# Designing a minibinder for an AraC effector-binding domain

The target is an AraC effector-binding domain-containing protein from the Terrabacteria group.

Target sequence: MPEPSYIPTEPYRELTVFEAQPVPTVVVEAQGHPMDELPALFDAVFSRLFPALAEAGVEPAGPAFSLYTRPPTDTVDIQVGVPVATGLSQALDLGDDLTAIPAELPGGSIGAISHLGGFDGLAEAWNAHMQALVAAGHHPDMPFFEVYVTEPNPEMDPADLRTDLFVTLG

Starting binder sequence: MIKFDFDKEIEKVSDNPELKRVIEKFRDIYEELKKNPDNPKSRRLIAYIILFVSILIMFYNFFLKNQ

A model of the two together, with the target as the first chain:
């Protein structure tokens, strides 16, 4: 039987709280990044990261994610990357002044839910997840992260899309 | 034909001028991207914008509202 984890398994069809181990990742990290420049950052990272990992012999261990360490305003602190089987010993040059670095998804108590559907429902999915966690007596804390189990692809049928939502619990 | 109501989302954060400005900027980018609807890059960037607005609304509701 699979245990809850950051690596995708069956969807989390209901609120799932579990203890996680830290998971090594490779990320592009930006701090104080303008929010309106995030689409360009995502596009650059997602187009370059997997080819660079392949060339470096680094095997991804799961889908891409974004991780937030504080509530965004007009700026954001964010990591965009993938989990890996073996962490990097050195930074990885992605070209065009982008650098991927070793990092981790957090260990500890985590609340998870899967959003099965289109992106127009994602705000409601996040709000419902936060409400369910608080109603169950949990204390959401940073970081928050989204795992894109299916790639963000507007040409896919919304019924086939899955984004997993994770909240660190205090 | 993605339909996303930025004006409704802007209304949700109307008491926070900074976040309102951010979502307005995303709306402007979205409207420019819609001019090339057959371009796969434009469609991906629209998807990313919707992701960002969605999580921004959640963060506003749970961490920024009533500041």
């Amino acid at each position: 039987m699979p245990e809850p984890s950051y690596i995708p398994t069956e969807p989390y069809r209901e609120l799932t709280v579990f203890e996680a181990q830290p998971v090594p990742t490779v990320v592009v990290e930006a701090q104080g990044h303008p929010m309106d420049e995030l689409p360009a950052l995502f596009d650059a990272v997602f187009s370059r990261l997997f080819p660079a990992l392949a060339e470096a012999g680094v095997e991804p261990a799961g889908p891409a994610f974004s991780l937030y360490t504080r509530p965004p305003t007009d700026t954001v602190d964010i990591q965009v990357g993938v989990p890996v089987a073996t962490g990097l010993s050195q930074a990885l040059d992605l070209g065009d002044d982008l650098t991927a670095i070793p990092a981790e998804l957090p260990g500890g108590s985590i609340g998870a839910i899967s959003h099965l559907g289109g992106f127009d429902g994602l705000a409601e999915a996040w709000n419902a997840h936060m409400q369910a966690l608080v109603a169950a007596g949990h204390h959401p804390d940073m970081p928050f992260f989204e795992v894109y189990v299916t790639e963000p692809n507007p040409e896919m049928d919304p019924a086939d899309l899955r984004t997993d939502l994770f909240v660190t619990l205090g | 034909m993605i339909k996303f109501d930025f004006d409704k989302e802007i209304e949700k954060v109307s008491d926070n001028p900074e976040l309102k400005r951010v979502i307005e900027k995303f709306r402007d980018i979205y409207e420019e991207l819609k001019k090339n609807p057959d371009n796969p890059k434009s469609r991906r960037l629209i998807a990313y914008i919707i992701l960002f607005v969605s999580i921004l609304i959640m963060f506003y509701n749970f961490f920024l509202k009533n500041q």

All structures and binding effects here are computed predictions, not laboratory measurements.

## Along the binder's third helix

Q: Trial 1 takes the starting binder as the baseline. What do R43E, I49E and L56Y do?

A: The predicted effect is strongly negative. Binder E43 trades a salt bridge with target E155 for a like-charge pairing, and E49 puts a charge against nonpolar target P39. Both are plausible penalties, although Y56 extends from target P72 to M35 and T73.

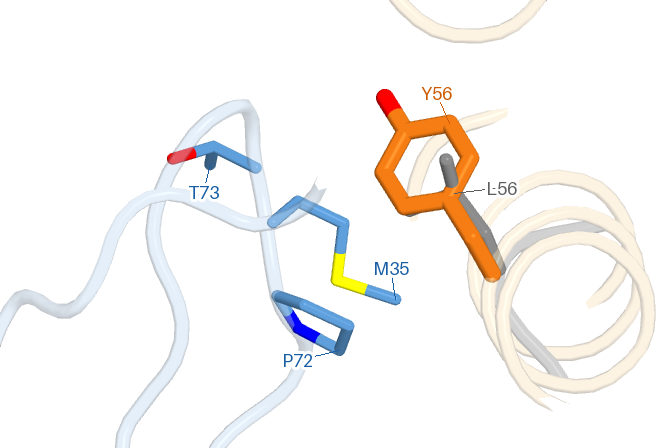
L56Y near target M35, P72 and T73, with the old side chain gray, the new one orange and target residues blue. These views use one predicted model apiece and draw its polar contacts as dashes; only those that persist from model to model count as bonds in the text.

Q: Trial 2 makes F52L and F59V. How does the binder fare?

A: The pair is computed to be favorable and enters the baseline. Binder L52 keeps target L38, P39 and F42 and adds M35, while V59 retains target P71, P72 and F144 but leaves Y68 and M142. Smaller side chains may let the helix settle better, though neither edit is tested alone.

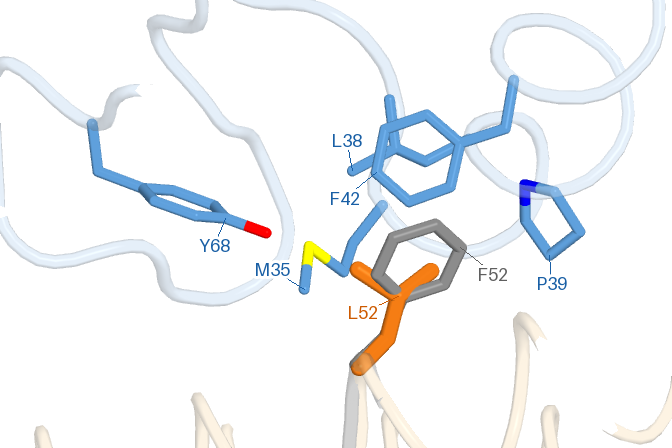
F52L with target M35, L38, P39, F42 and Y68.

Q: What follows from L45E and Y48F in trial 3?

A: The predicted effect is negative, so the baseline stays. Binder F48 keeps all of tyrosine's packing partners. Position 45, which rested on target P39 and D43, now places an acid beside D43, making repulsion the likelier cause.

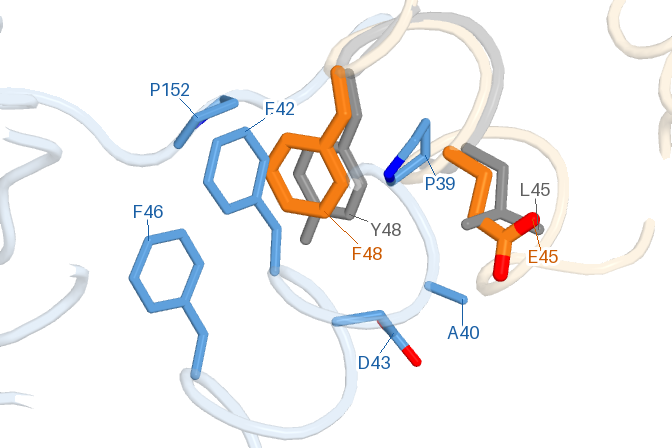
Y48F and L45E with target P39, F42, D43, F46 and P152.

Q: Trial 4 combines K25R, Y48R and L64M. What is the result?

A: The set is computed to be very unfavorable. Binder R48 holds target F42 and F46 but loses P39, D43 and P152, suggesting that arginine is a poor substitute for a ring in this largely nonpolar pocket. R25 forms a salt bridge with target D36, and M64 slips off target P71.

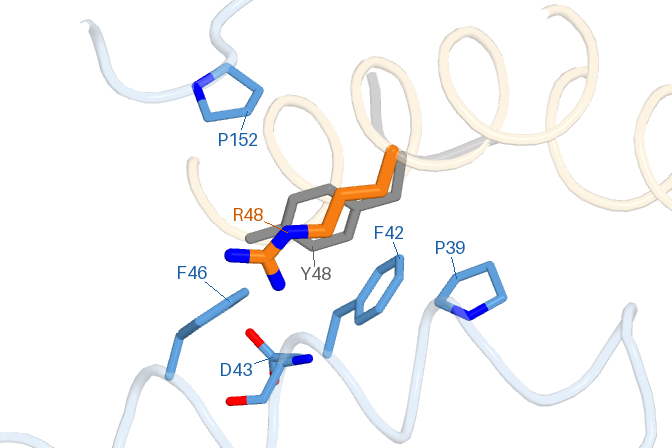
Y48R with target P39, F42, D43, F46 and P152.

## The central face and its surroundings

Q: How do V22N, A47W and L52Y affect the binder in trial 5?

A: Their predicted effect is strongly negative. Binder N22 gives up target M35 for a hydrogen bond to the T73 backbone. W47 spreads from target F119 and P154 onto P152, N153 and L161, and Y52 keeps leucine's partners. Crowding by the two rings is possible, but the contacts do not establish it.

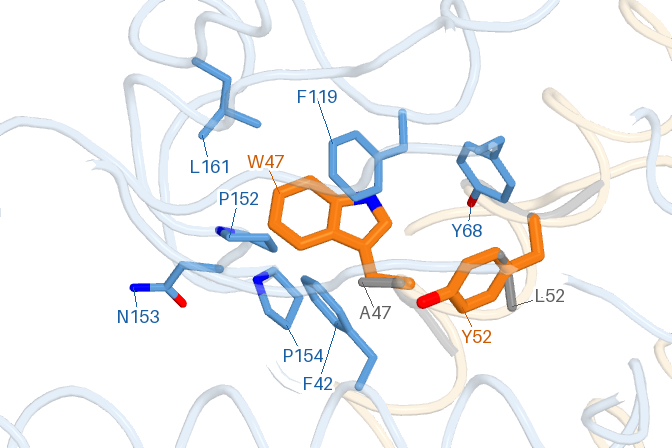
L52Y and A47W with target F42, Y68, F119, P152, N153, P154 and L161.

Q: Trial 6 introduces L51I and V59I. What happens?

A: The predicted effect is about neutral, and neither is kept. Binder I51 loses target Y148 but still meets F119, L122 and P152, while I59 has the same neighbors as valine. These nonpolar sites appear to tolerate modest reshaping.

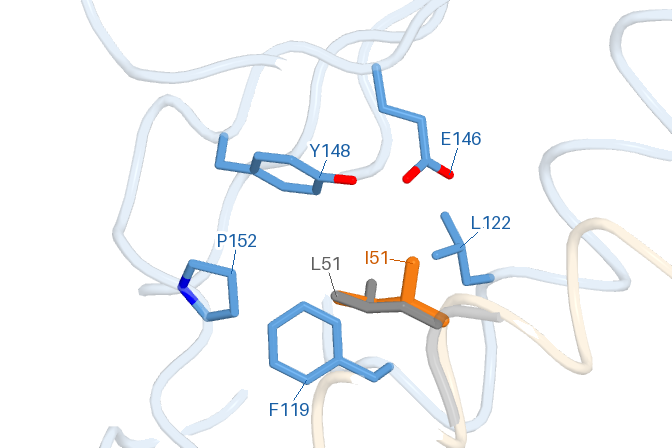
L51I with target F119, L122, Y148 and P152.

Q: What comes of M1E, Y48R and I49L in trial 7?

A: They are computed to be unfavorable. Binder position 1 makes no lasting contact either way, and position 49 stays on target P39. R48 retains only target F42 of tyrosine's partners, again implicating the loss of the ring.

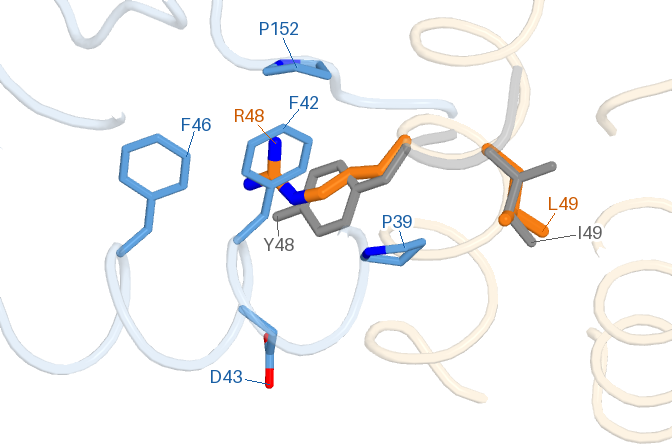
Y48R and I49L with target P39, F42, D43, F46 and P152.

Q: Trial 8 tries M1E, L51I and V53T. How does it compare?

A: There is little predicted change, and the baseline stands. Binder positions 1 and 53 have no steady hold on the target before or after, which may explain their tolerance. I51 keeps target F119 and L122, leaving Y148 and P152 at no evident cost.

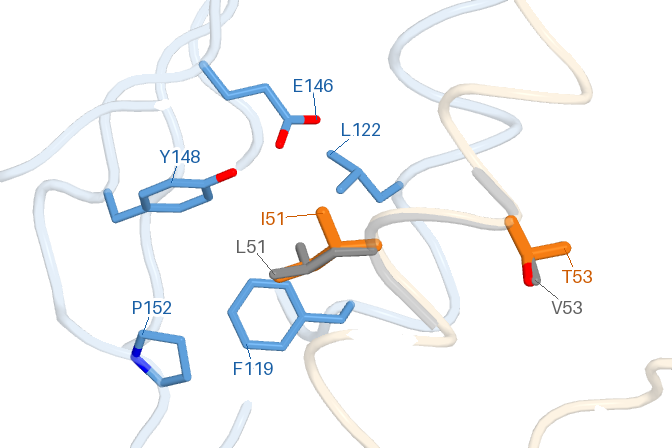
L51I and V53T with target F119, L122, Y148 and P152.

Q: What is the effect of L51I, L52N and F63Y in trial 9?

A: The predicted effect is positive, and all three join the baseline. Binder I51 keeps every partner of leucine. N52 retains only target L38 and P39, and Y63 only target P71 and M142, but binder I55, L56 and I57 gain target P72, T73 and A123, respectively. The helix may be seating differently, though no single edit can be credited.

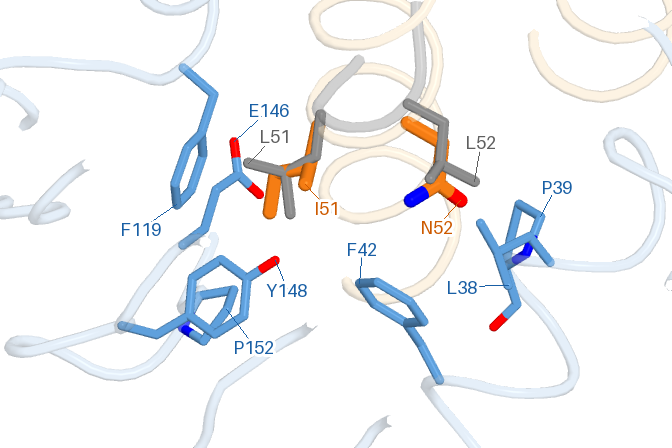
L51I and L52N with target L38, P39, F42, F119, Y148 and P152.

## The rim of the interface

Q: Trial 10 pairs I29Q with A47L. What results?

A: The pair is computed to be roughly neutral and is not carried forward. Binder Q29 turns a glancing contact with target D36 into a hydrogen bond to its backbone, and L47 reaches beyond target F119 to P152, N153 and P154. These additions may be too exposed to matter.

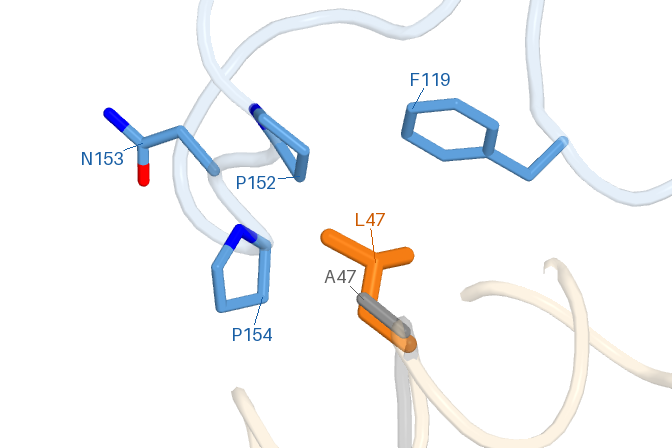
A47L with target F119, P152, N153 and P154.

Q: How does the binder respond to F26R, N52A and F62I in trial 11?

A: The set is computed to be highly unfavorable. Binder R26 gains a salt bridge and a backbone hydrogen bond with target D36 but abandons M35 and P39. A52 only grazes the target, and I62 keeps target M130 while losing V134 and P140. Lost packing at these sites probably outweighs the polar gains.

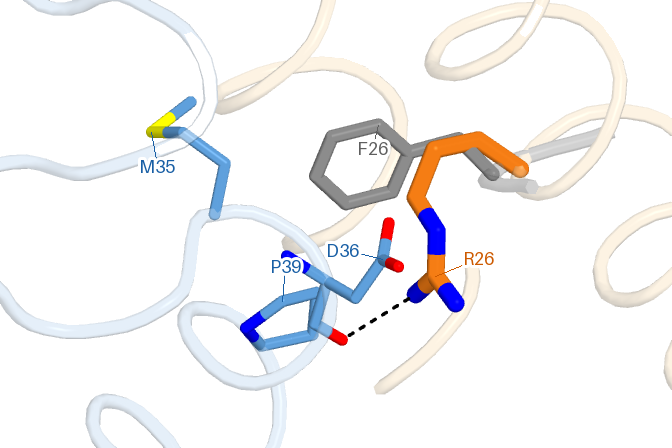
F26R with target M35, D36 and P39.

Q: Trial 12 brings I29Q, K41R and L64K. What do they do?

A: Predicted binding hardly moves, so the baseline holds. Binder Q29 again bonds to the backbone of target D36, R41 turns a faint contact with target D43 into a salt bridge, and position 64 still just brushes target T73. Water may compete for such peripheral polar interactions.

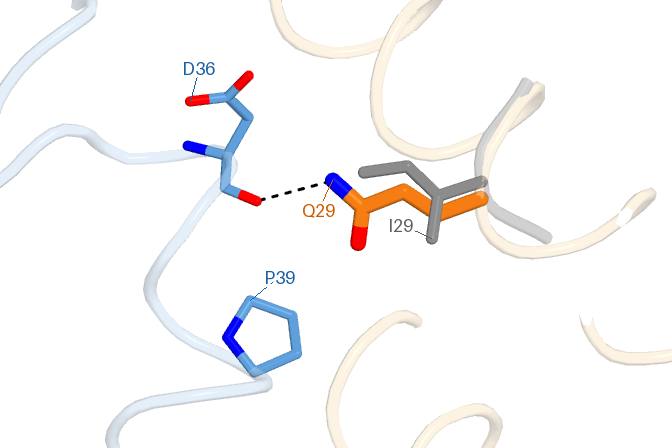
I29Q with target D36 and P39.

Q: What about A47L, N61T and K65L in trial 13?

A: The predicted effect is close to nil, and none is kept. Binder L47 again extends to target P152 through P154, and T61 preserves the hydrogen bond to target N127. L65 newly packs against target M130, Q131 and V134, but binder contacts with target T73 and E146 lapse, perhaps offsetting the gain.

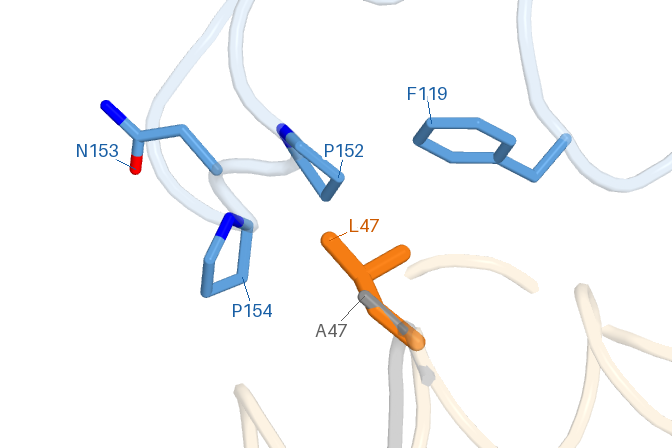
A47L with target F119, P152, N153 and P154.

## Around target F119 and W126

Q: Trial 14 makes M58A and F62V. What is the outcome?

A: The predicted effect is negative, leaving the baseline in place. Binder A58 keeps target W126 but loses M130 and F144, while V62 keeps only target M130, leaving V134 and P140. Binder hydrogen bonds to target A123 and N127 also disappear. This nonpolar patch seems to need longer side chains.

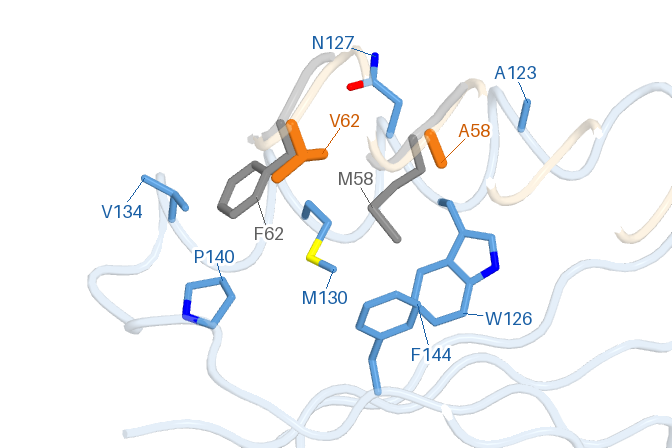
M58A and F62V with target W126, M130, V134, P140 and F144.

Q: How do M1E and I50K fare in trial 15?

A: They are computed to make little difference and are not adopted. Binder position 1 remains clear of the target. K50 still lies on target F119 and adds a salt bridge to D120, so lysine's carbon chain may stand in for isoleucine.

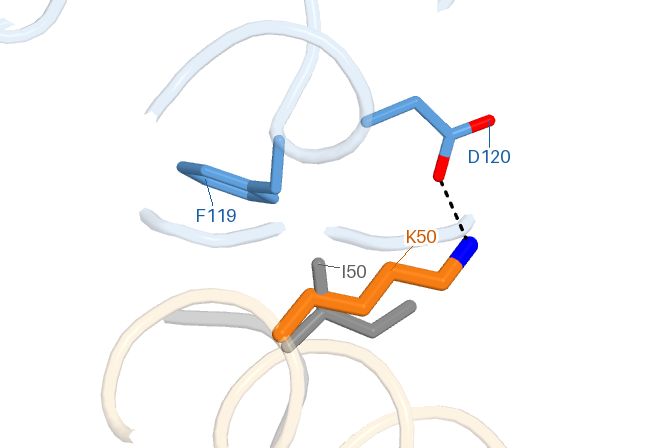
I50K with target F119 and D120.

Q: Trial 16 tests A47D and I49F. What follows?

A: The pair is computed to be unfavorable and is dropped. Binder positions 47 and 49 still touch target F119 and P39, respectively, so the contacts explain little. A charge against the F119 ring, or extra bulk at P39, could be responsible.

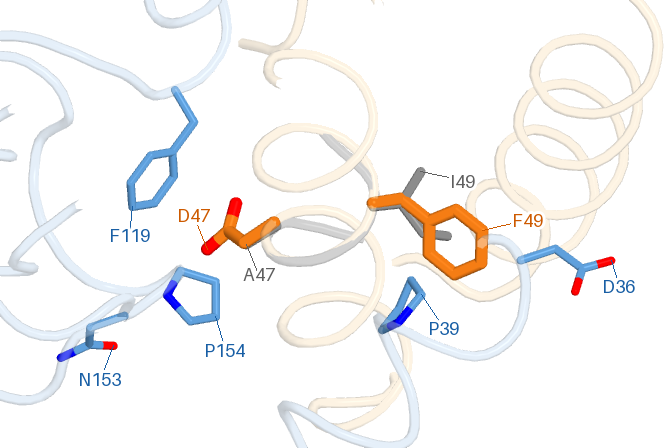
A47D and I49F with target D36, P39, F119, N153 and P154.

Q: What do M58S and Y63M do in trial 17?

A: Their predicted effect is negative, and the baseline is unchanged. Binder S58 keeps target W126 and bonds to the A123 backbone but, like alanine, loses M130 and F144. M63 adds target F144 to P71 and M142, apparently too little to make up for shortening position 58.

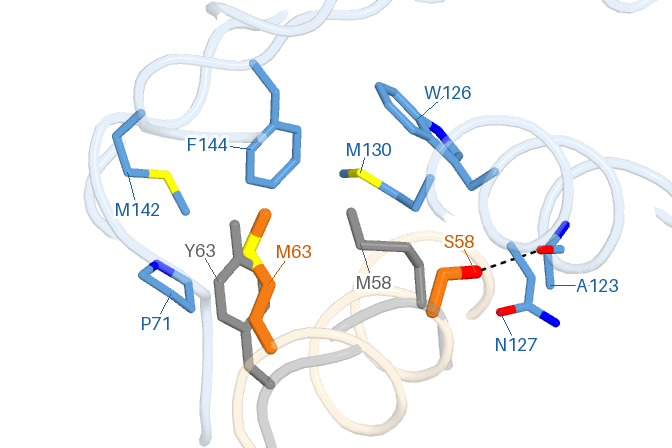
Y63M and M58S with target P71, A123, W126, M130, M142 and F144.

## The interface as a whole

The best design comes from trial 9. It differs from the start by L51I, F52N, F59V and F63Y, is predicted to bind better, and has a confidently modelled interface.

Final sequence: MIKFDFDKEIEKVSDNPELKRVIEKFRDIYEELKKNPDNPKSRRLIAYIIINVSILIMVYNFYLKNQ

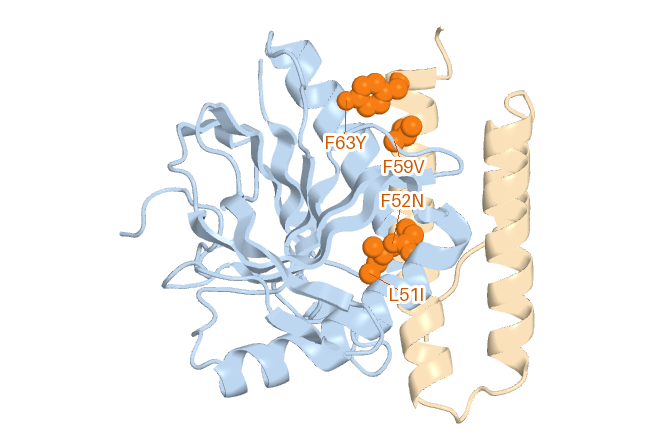
The final complex, with the target pale blue, the binder pale orange and the side chains that differ from the start as orange spheres.

The predictions favor a largely nonpolar face on the binder's third helix, though every inference rests on combined edits. They favor an aromatic ring at binder position 48 against target F42 and F46, a branched nonpolar residue at 51 against target F119 and L122, and long nonpolar side chains at 58 and 62 around target M130. Binder F26 on the second helix covers target M35 and P39, and R43 pairs with target E155.

Medium size appears to suit binder position 52, where leucine and asparagine feature in predicted improvements, and tyrosine and alanine in large setbacks. Near target P71, valine or isoleucine serves at binder position 59, with an aromatic ring at 63.

The predictions disfavor binder acids beside target D43 or E155, arginine at binder position 48, and shortening 58 or 62. Every trial that replaces binder I49 also fares worse. Extra contacts at the rim bring little computed benefit, so preserving the central packing comes first.